The starting design is a nanobody with no dependable modelled position on its target, a lysozyme inhibitor LprI N-terminal domain-containing protein from Microbulbifer thermotolerans.

Target: MKKILLFLSVMSANSACAFNIDEIDKECSKGLIDEMLSCYQSYNDELDELIKEKIEDAKVNYENPKLAIDTQPLWESYINKWCSGRNRLSGGWGQLVYYNCIVDHKIMRLEQLNKYYCTDNGCGKKI

Starting nanobody: QVQLQESGGGSVQAGGSLTLSCAASGYIVKDYIMGWFRQAPGKENEGVAAISRHDGSTTYADSVKGRFTISRDNAKDTVYLRMNSLKPEDTAIYYCASLRLYTSKYPAEEYWGQGTQVTVSS

This is the structural model for those sequences.
């Protein structure tokens, strides 16, 4: 248990906050349905924390943090409706499809935030 | 287009055995999570057994552990559910289902068979 959790944390750090849905699918598509769901929920929780941290970083260190702040609740409402609308199932299989969809969208959001609020001086991206 | 077709359902007395088959056409079974679900009258769908696409590991609902076995034959693109020591509580429509989760290469896909009735009399 402890070694598995440490391994997952190390892999996430080694990806430099870059997440790959293909690697997540490979890791989380094993074992019991409850274990698969727990695996996706763990990535969901980690992505939530990273998105939160990036928005806080934007507030302190960037010229236009309101773009992230104002769009975040709209984006959350959108992905919840989108990922729920794709779910035809009840129970654990339906939750698995939902969280797989949610995790993929949260990866894209984190990438979007990192791209706009980049660390280089030359990030003059259009909005 | 992917199609799933169940067979092997029927009536059996308690303590008996049945083997369900799920023949897939239009794709390679090993690339999907394959599962058996059942729906008894007045109840929601219940996952019964699943087989992982990556390592072929199997999982079972607690109510069927030790009695049911899921397996697959990749050469025939067929998944099986061997049901032993059947109980009246196992009476349901049994569905084969396949799921491919969202990846960079593939959209999420799920497919369901039409279902096959299993009836276990006391």
């Amino acid at each position: 248990m402890k070694k598995i959790l440490l391994f997952l944390s190390v892999m996430s750090a080694n990806s430099a906050c870059a997440f790959n849905i293909d690697e997540i699918d490979k890791e989380c598509s094993k074992g019991l349905i409850d274990e698969m769901l727990s695996c996706y929920q763990s990535y969901n929780d980690e992505l939530d924390e990273l998105i939160k941290e990036k928005i806080e970083d934007a507030k302190v260190n960037y010229e236009n943090p309101k773009l992230a702040i104002d769009t975040q609740p709209l984006w959350e409402s959108y992905i919840n409706k989108w990922c729920s609308g794709r779910n035809r199932l009840s129970g654990g299989w339906g939750q698995l499809v939902y969280y797989n969809c949610i995790v993929d969208h949260k990866i894209m959001r984190l990438e979007q935030l990192n791209k706009y609020y980049c660390t280089d001086n030359g990030c003059g991206k259009k909005i | 287009q992917v199609q799933l077709q169940e067979s092997g359902g029927g009536s059996v007395q308690a303590g008996g055995s049945l083997t369900l088959s799920c023949a897939a056409s239009g794709y390679i079974v090993k690339d999907y999570i394959m599962g058996w679900f059942r729906q008894a009258p007045g109840k929601e769908n219940e996952g019964v057994a699943a087989i992982s696409r990556h390592d072929g590991s199997t999982t079972y609902a607690d109510s069927v552990k030790g009695r049911f076995t899921i397996s697959r034959d990749n050469a025939k693109d067929t998944v099986y559910l061997r049901m032993n020591s059947l109980k009246p509580e196992d009476t349901a429509i049994y569905y084969c289902a396949s799921l491919r989760l969202y990846t960079s290469k593939y959209p999420a896909e799920e497919y369901w068979g039409q279902g096959t009735q299993v009836t276990v009399s006391s």

The structures and binding effects here may be plausible, but all are computed rather than measured. Numbering is sequential along each chain. Each round swaps nanobody residues in the reference, the best design so far.

## Round 1: position 102

Q: What does Y102→L do in CDR3?

A: It is predicted to improve binding and becomes the reference. The nanobody now settles into place, with L102 hydrogen-bonding through its backbone to target N100 and resting against D104. Leucine may fit where tyrosine is too bulky.

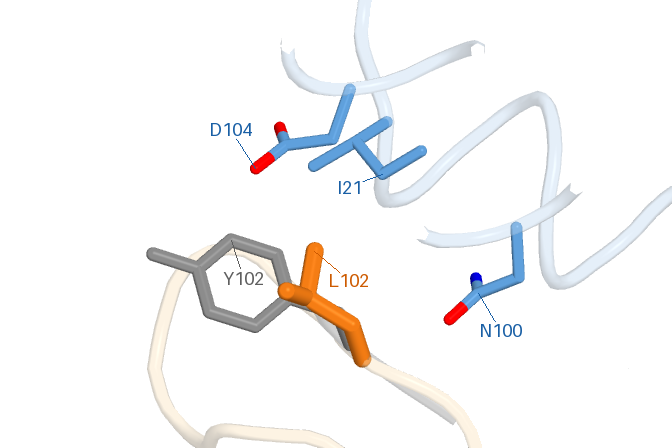
Y102→L beside target I21, N100 and D104, with the old side chain gray, the new orange and target residues blue. The close-ups each come from a single predicted structure, whose polar contacts are dashed; the text counts only contacts that most of the models share.

## Round 2: position 110

Q: How does E110→L fare in CDR3?

A: It outperforms the reference in silico and is kept. Glutamate touches only target L89, while leucine also reaches W93. These hydrophobic neighbors probably prefer an uncharged, greasy partner.

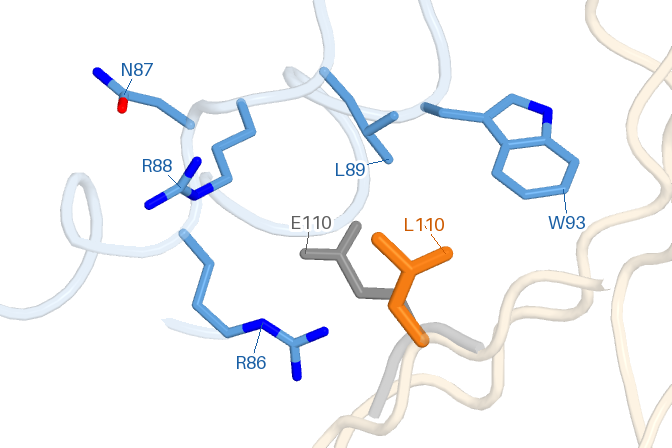
E110→L near target L89 and W93.

## Round 3: position 59

Q: What follows from T59→S in CDR2?

A: Predicted binding holds steady, so T59 stays. A hydrogen bond to the backbone of target I33 gives way to packing against G31 and L32. Other contacts rearrange too, and the gains and losses seem to balance.

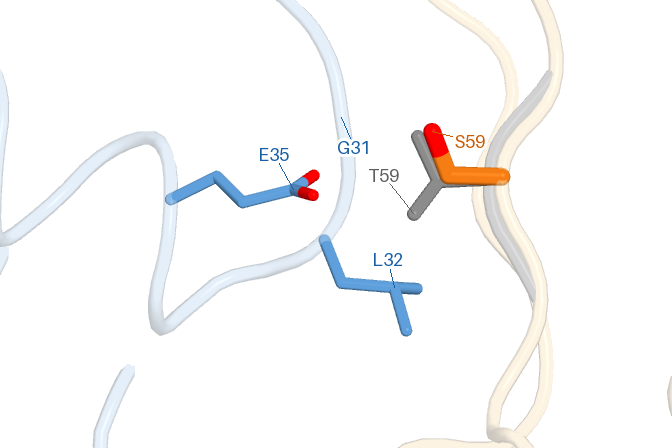
T59→S near target G31, L32 and E35, with the old binder overlaid on the new pose.

## Round 4: positions 97 and 101

Q: What happens with A97→S/L101→V in CDR3?

A: The modelled interaction gets weaker, and both swaps are dropped. Serine still touches target W93, but valine loses leucine's contacts with target Y40, L96 and V97, keeping N100 and adding D25. Its shorter reach is a plausible cause, though neither swap is tested alone.

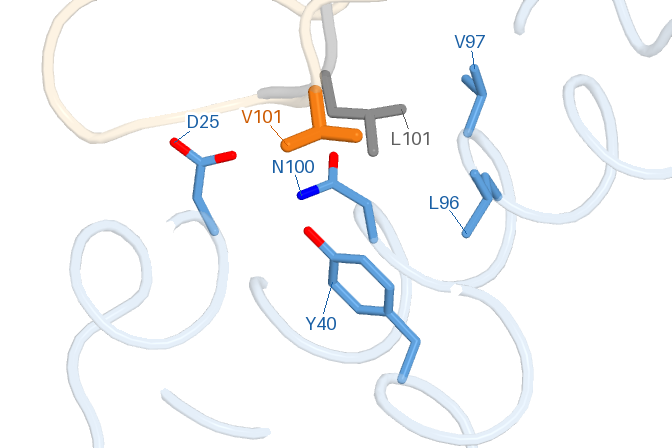
L101→V among target D25, Y40, L96, V97 and N100.

## Round 5: position 99

Q: How does L99→Y compare in CDR3?

A: It ties in silico, and L99 remains. The pose shifts, and tyrosine lies against target M36 and W93 where leucine meets W93 and V97. Either side chain appears to suit this nonpolar surface.

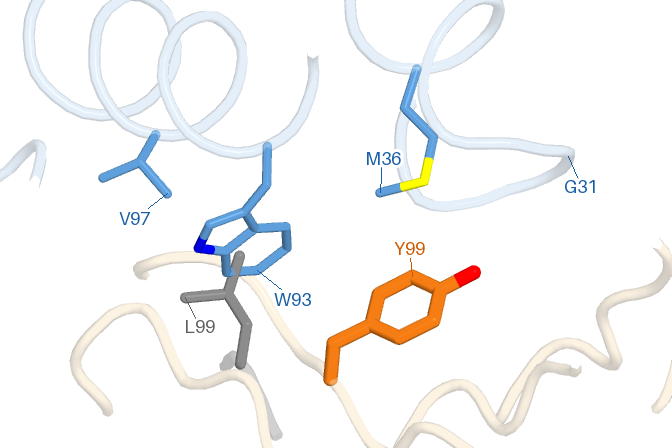
L99→Y near target M36, W93 and V97.

## Round 6: position 103

Q: What is the effect of T103→K in CDR3?

A: It is a far poorer predicted binder and is discarded. Threonine rests against target D25, whereas the lysine variant cannot be placed reliably. The acidic neighbor might seem to invite lysine, but space may matter more than charge.

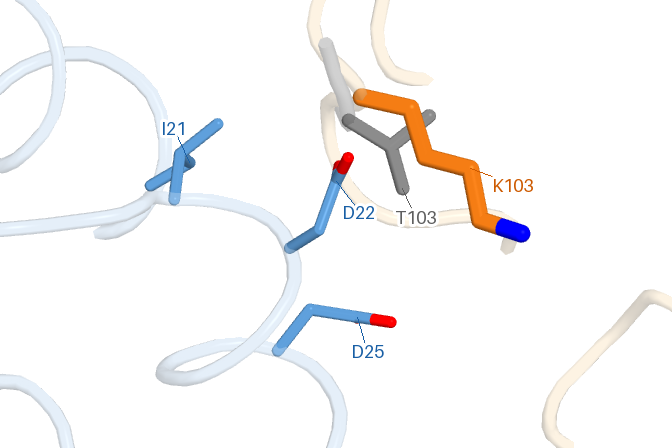
T103→K near target I21, D22 and D25.

## Round 7: position 99

Q: What does L99→Q do in CDR3?

A: It is predicted to impair binding severely, so leucine stays. Packing against target W93 and V97 gives way to an uncertain pose. Since tyrosine is tolerated, the likely problem is a polar amide on a hydrophobic patch.

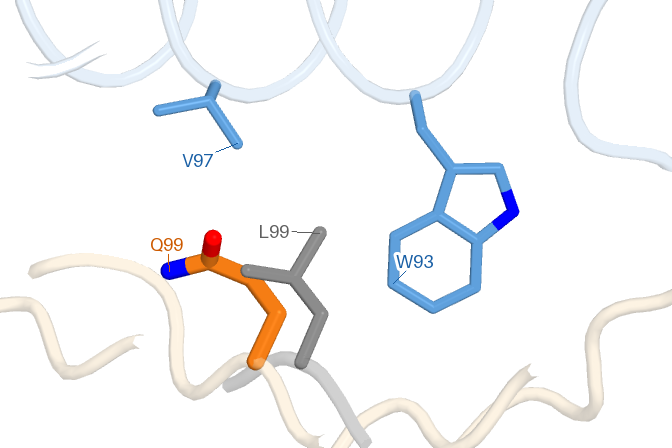
L99→Q near target W93 and V97.

## Round 8: position 98

Q: How does S98→K fare in CDR3?

A: It underperforms badly in silico and is rejected. Serine only grazes target W93, so lost contact hardly explains why no stable placement emerges. Lysine may disturb the loop's shape.

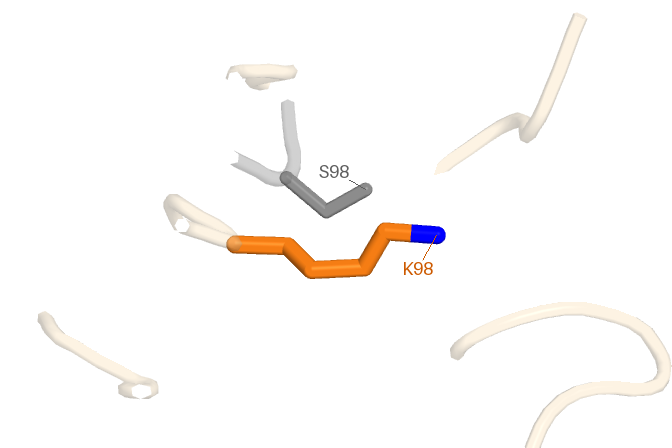
S98→K, with no target residue close enough to draw.

## Round 9: positions 28 and 33

Q: What comes of I28→T/I33→N in CDR1?

A: The modelled interaction gets stronger, and both swaps carry forward. Position 28 has no lasting target contact either way. Position 33 leaves target M36 and W93 to hydrogen-bond with the backbone of S29, while nanobody H54 gains hydrogen bonds to target D25. These polar links may explain the gain, but neither swap is isolated.

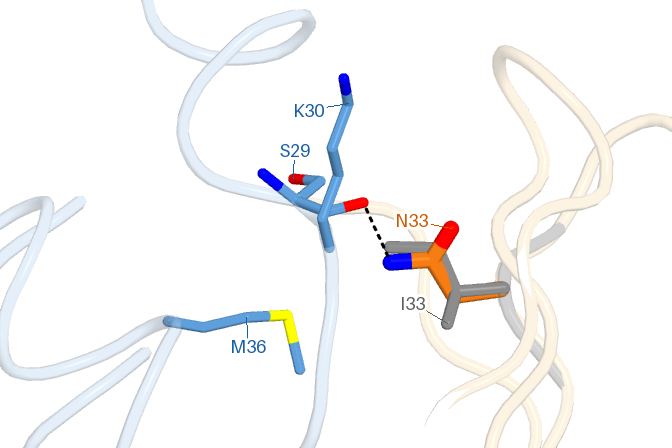
I33→N near target S29, K30 and M36, with the old binder overlaid on the new pose.

## Round 10: position 101

Q: What happens with L101→S in CDR3?

A: The modelled interaction gets much weaker, and leucine is retained. It nestles against target Y40, L96 and N100, whereas the serine variant finds no convincing pose. Small, polar serine probably leaves this largely hydrophobic site unfilled.

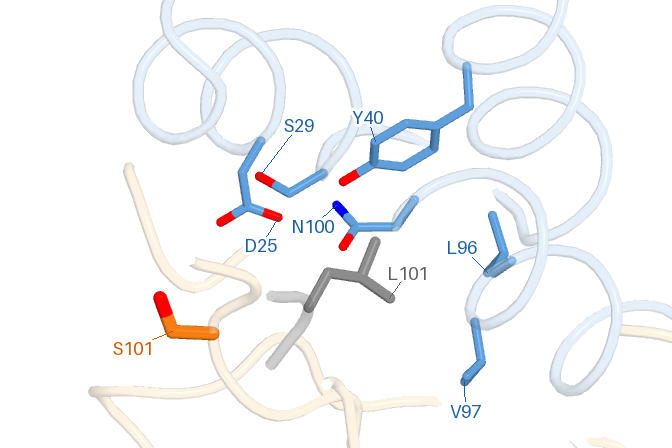
L101→S near target Y40, L96, V97 and N100.

## Round 11: position 97

Q: How does A97→Y compare in CDR3?

A: It is a better predicted binder and becomes the reference. Both residues touch target W93, but an aromatic ring presumably covers more of the tryptophan than a methyl group can.

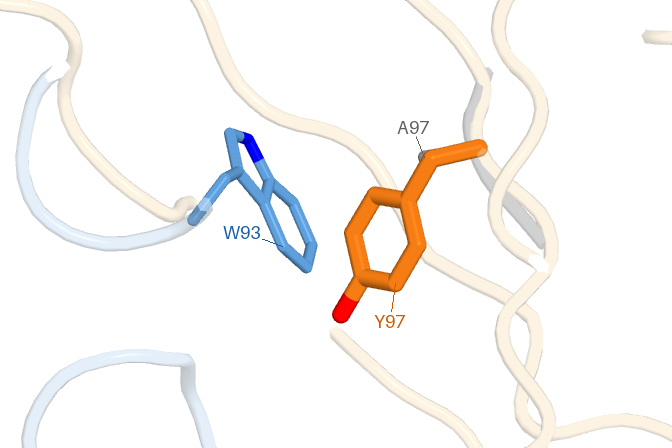
A97→Y beside target W93.

## Round 12: position 102

Q: What follows from L102→T in CDR3?

A: Predicted binding is essentially unchanged, so L102 stays. Threonine preserves the backbone hydrogen bond to target N100 and the packing on D104. It adds another hydrogen bond to N100, which may merely replace one to water.

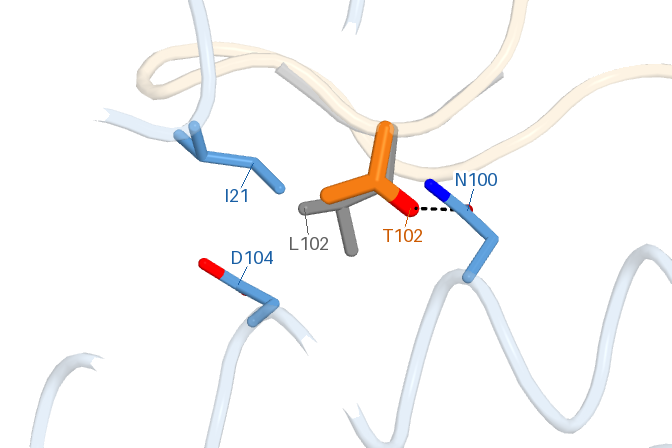
L102→T near target I21, N100 and D104.

## Round 13: positions 53 and 102

Q: What does R53→S/L102→S do across CDR2 and CDR3?

A: The pair underperforms heavily in silico and is dropped. Position 53 loses its salt bridge to target D25. Position 102 keeps its backbone bond to target N100 but no longer touches D104. Either loss, or both, could be responsible.

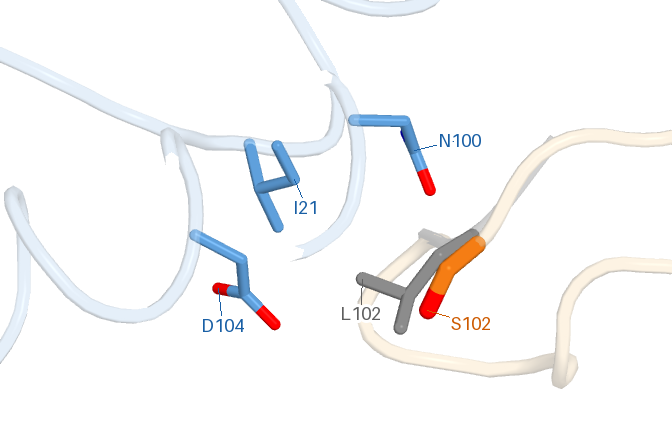
L102→S near target I21, N100 and D104.

## Round 14: position 97

Q: What is the effect of Y97→G in CDR3?

A: It is predicted to impair binding, so tyrosine remains. Glycine has no side chain to lay against target W93. Nanobody L99 picks up contact with that tryptophan, apparently without making up the loss.

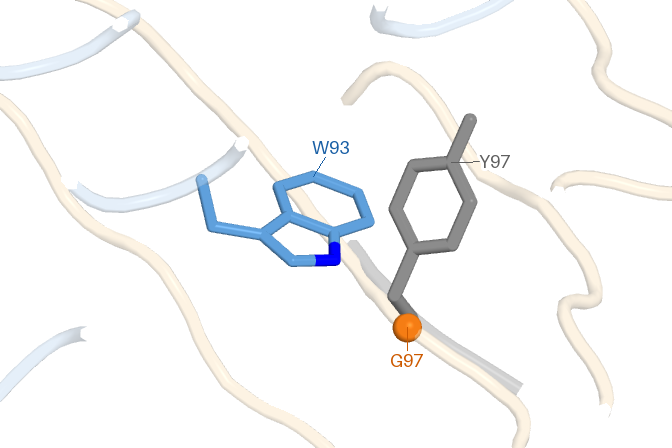
Y97→G beside target W93.

## Round 15: position 54

Q: How does H54→D fare in CDR2?

A: It is a poorer predicted binder and is set aside. Histidine hydrogen-bonds to target D25, including its backbone, and packs against D25 and K26. Aspartate only brushes K26 and K30, probably because it cannot donate those bonds and is repelled by D25.

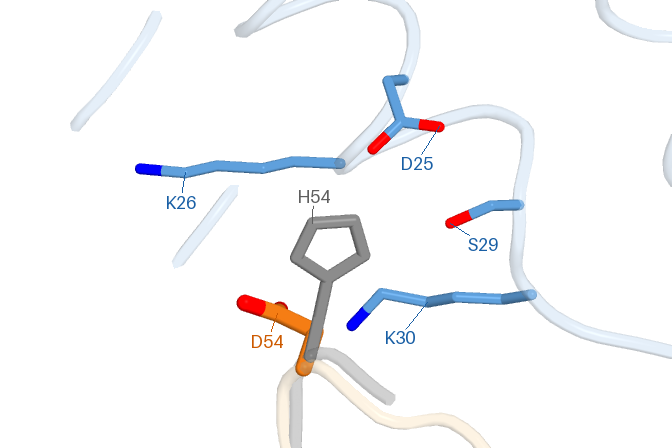
H54→D near target D25, K26, S29 and K30.

## Round 16: position 104

Q: What comes of S104→K in CDR3?

A: The modelled interaction stays about level, and serine is kept. The backbone hydrogen bond to target D22 survives, while serine's other bond to D22 becomes simple packing, with no salt bridge. The backbone may matter most here.

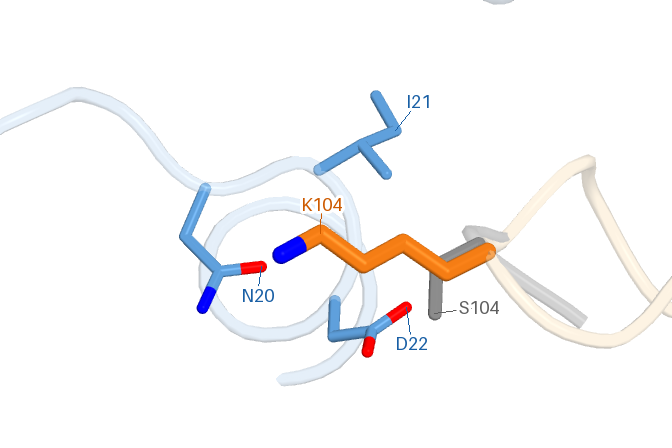
S104→K near target N20, I21 and D22.

## Round 17: positions 97 and 110

Q: What happens with Y97→A/L110→E in CDR3?

A: Predicted binding falls sharply, and the reference stands. Both positions lose target W93, though glutamate still touches L89. Nanobody N33 also loses its bond to target S29. The swaps undo rounds 11 and 2, so both plausibly contribute.

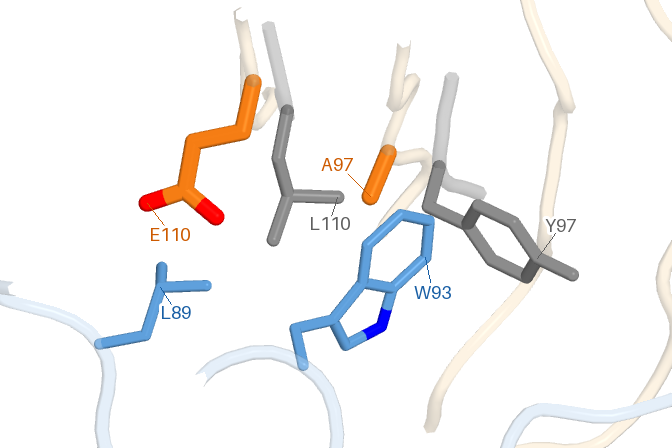
Y97→A/L110→E near target L89 and W93.

## Round 18: position 97

Q: How does Y97→K compare in CDR3?

A: It is a much poorer predicted binder and is not adopted. Lysine still lies against target W93, while nanobody L99 moves from target M36 to W93. Contact alone seems insufficient: a flexible, charged chain is probably a poor substitute for a ring.

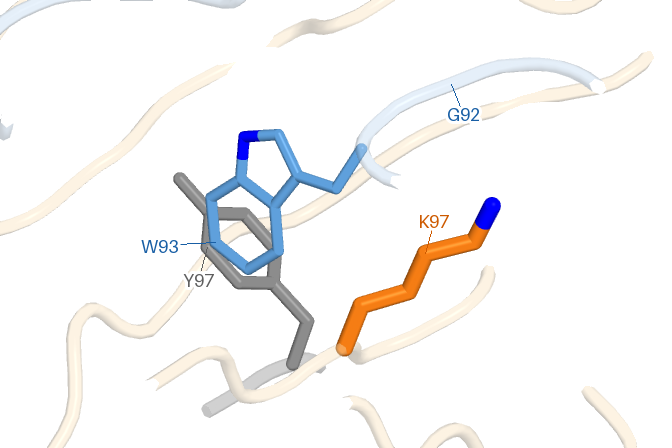
Y97→K near target G92 and W93.

## What the target wants

The best design is that of round 11, carrying I28→T/I33→N/A97→Y/Y102→L/E110→L. It far outperforms the start in silico, although confidence in its predicted interface is only moderate.

Final nanobody: QVQLQESGGGSVQAGGSLTLSCAASGYTVKDYNMGWFRQAPGKENEGVAAISRHDGSTTYADSVKGRFTISRDNAKDTVYLRMNSLKPEDTAIYYCYSLRLLTSKYPAELYWGQGTQVTVSS

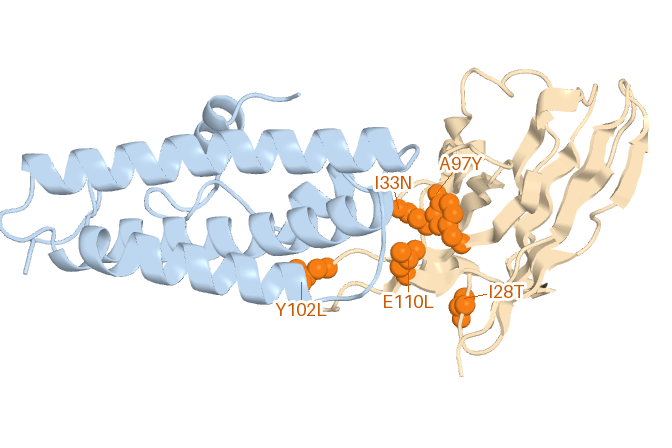
The final complex, with the target pale blue, the binder pale orange and side chains that differ from the start as orange spheres.

The predictions favor covering the target's hydrophobic surface with an aromatic residue at nanobody position 97 and leucine at 110, both against target W93. They favor leucine at 101 against target Y40 and L96, and leucine or tyrosine at 99 near target M36. Framework F37 and W112, never varied, extend this cover to target W93 and L89 respectively.

On the polar side, the favored design pairs nanobody R53 and H54 with target D25, nanobody D55 with target K30, and nanobody N33 with the backbone of target S29. Of these, only H54 is tested alone. Backbone bonds from positions 102, 104 and 108 reach target N100, D22 and R86 respectively. There is some freedom: leucine or threonine at 102, serine or lysine at 104, and threonine or serine at 59.

The predictions disfavor lysine at 97, 98 or 103, glycine at 97, glutamine at 99, serine at 101, tyrosine at 102, glutamate at 110 and aspartate at 54.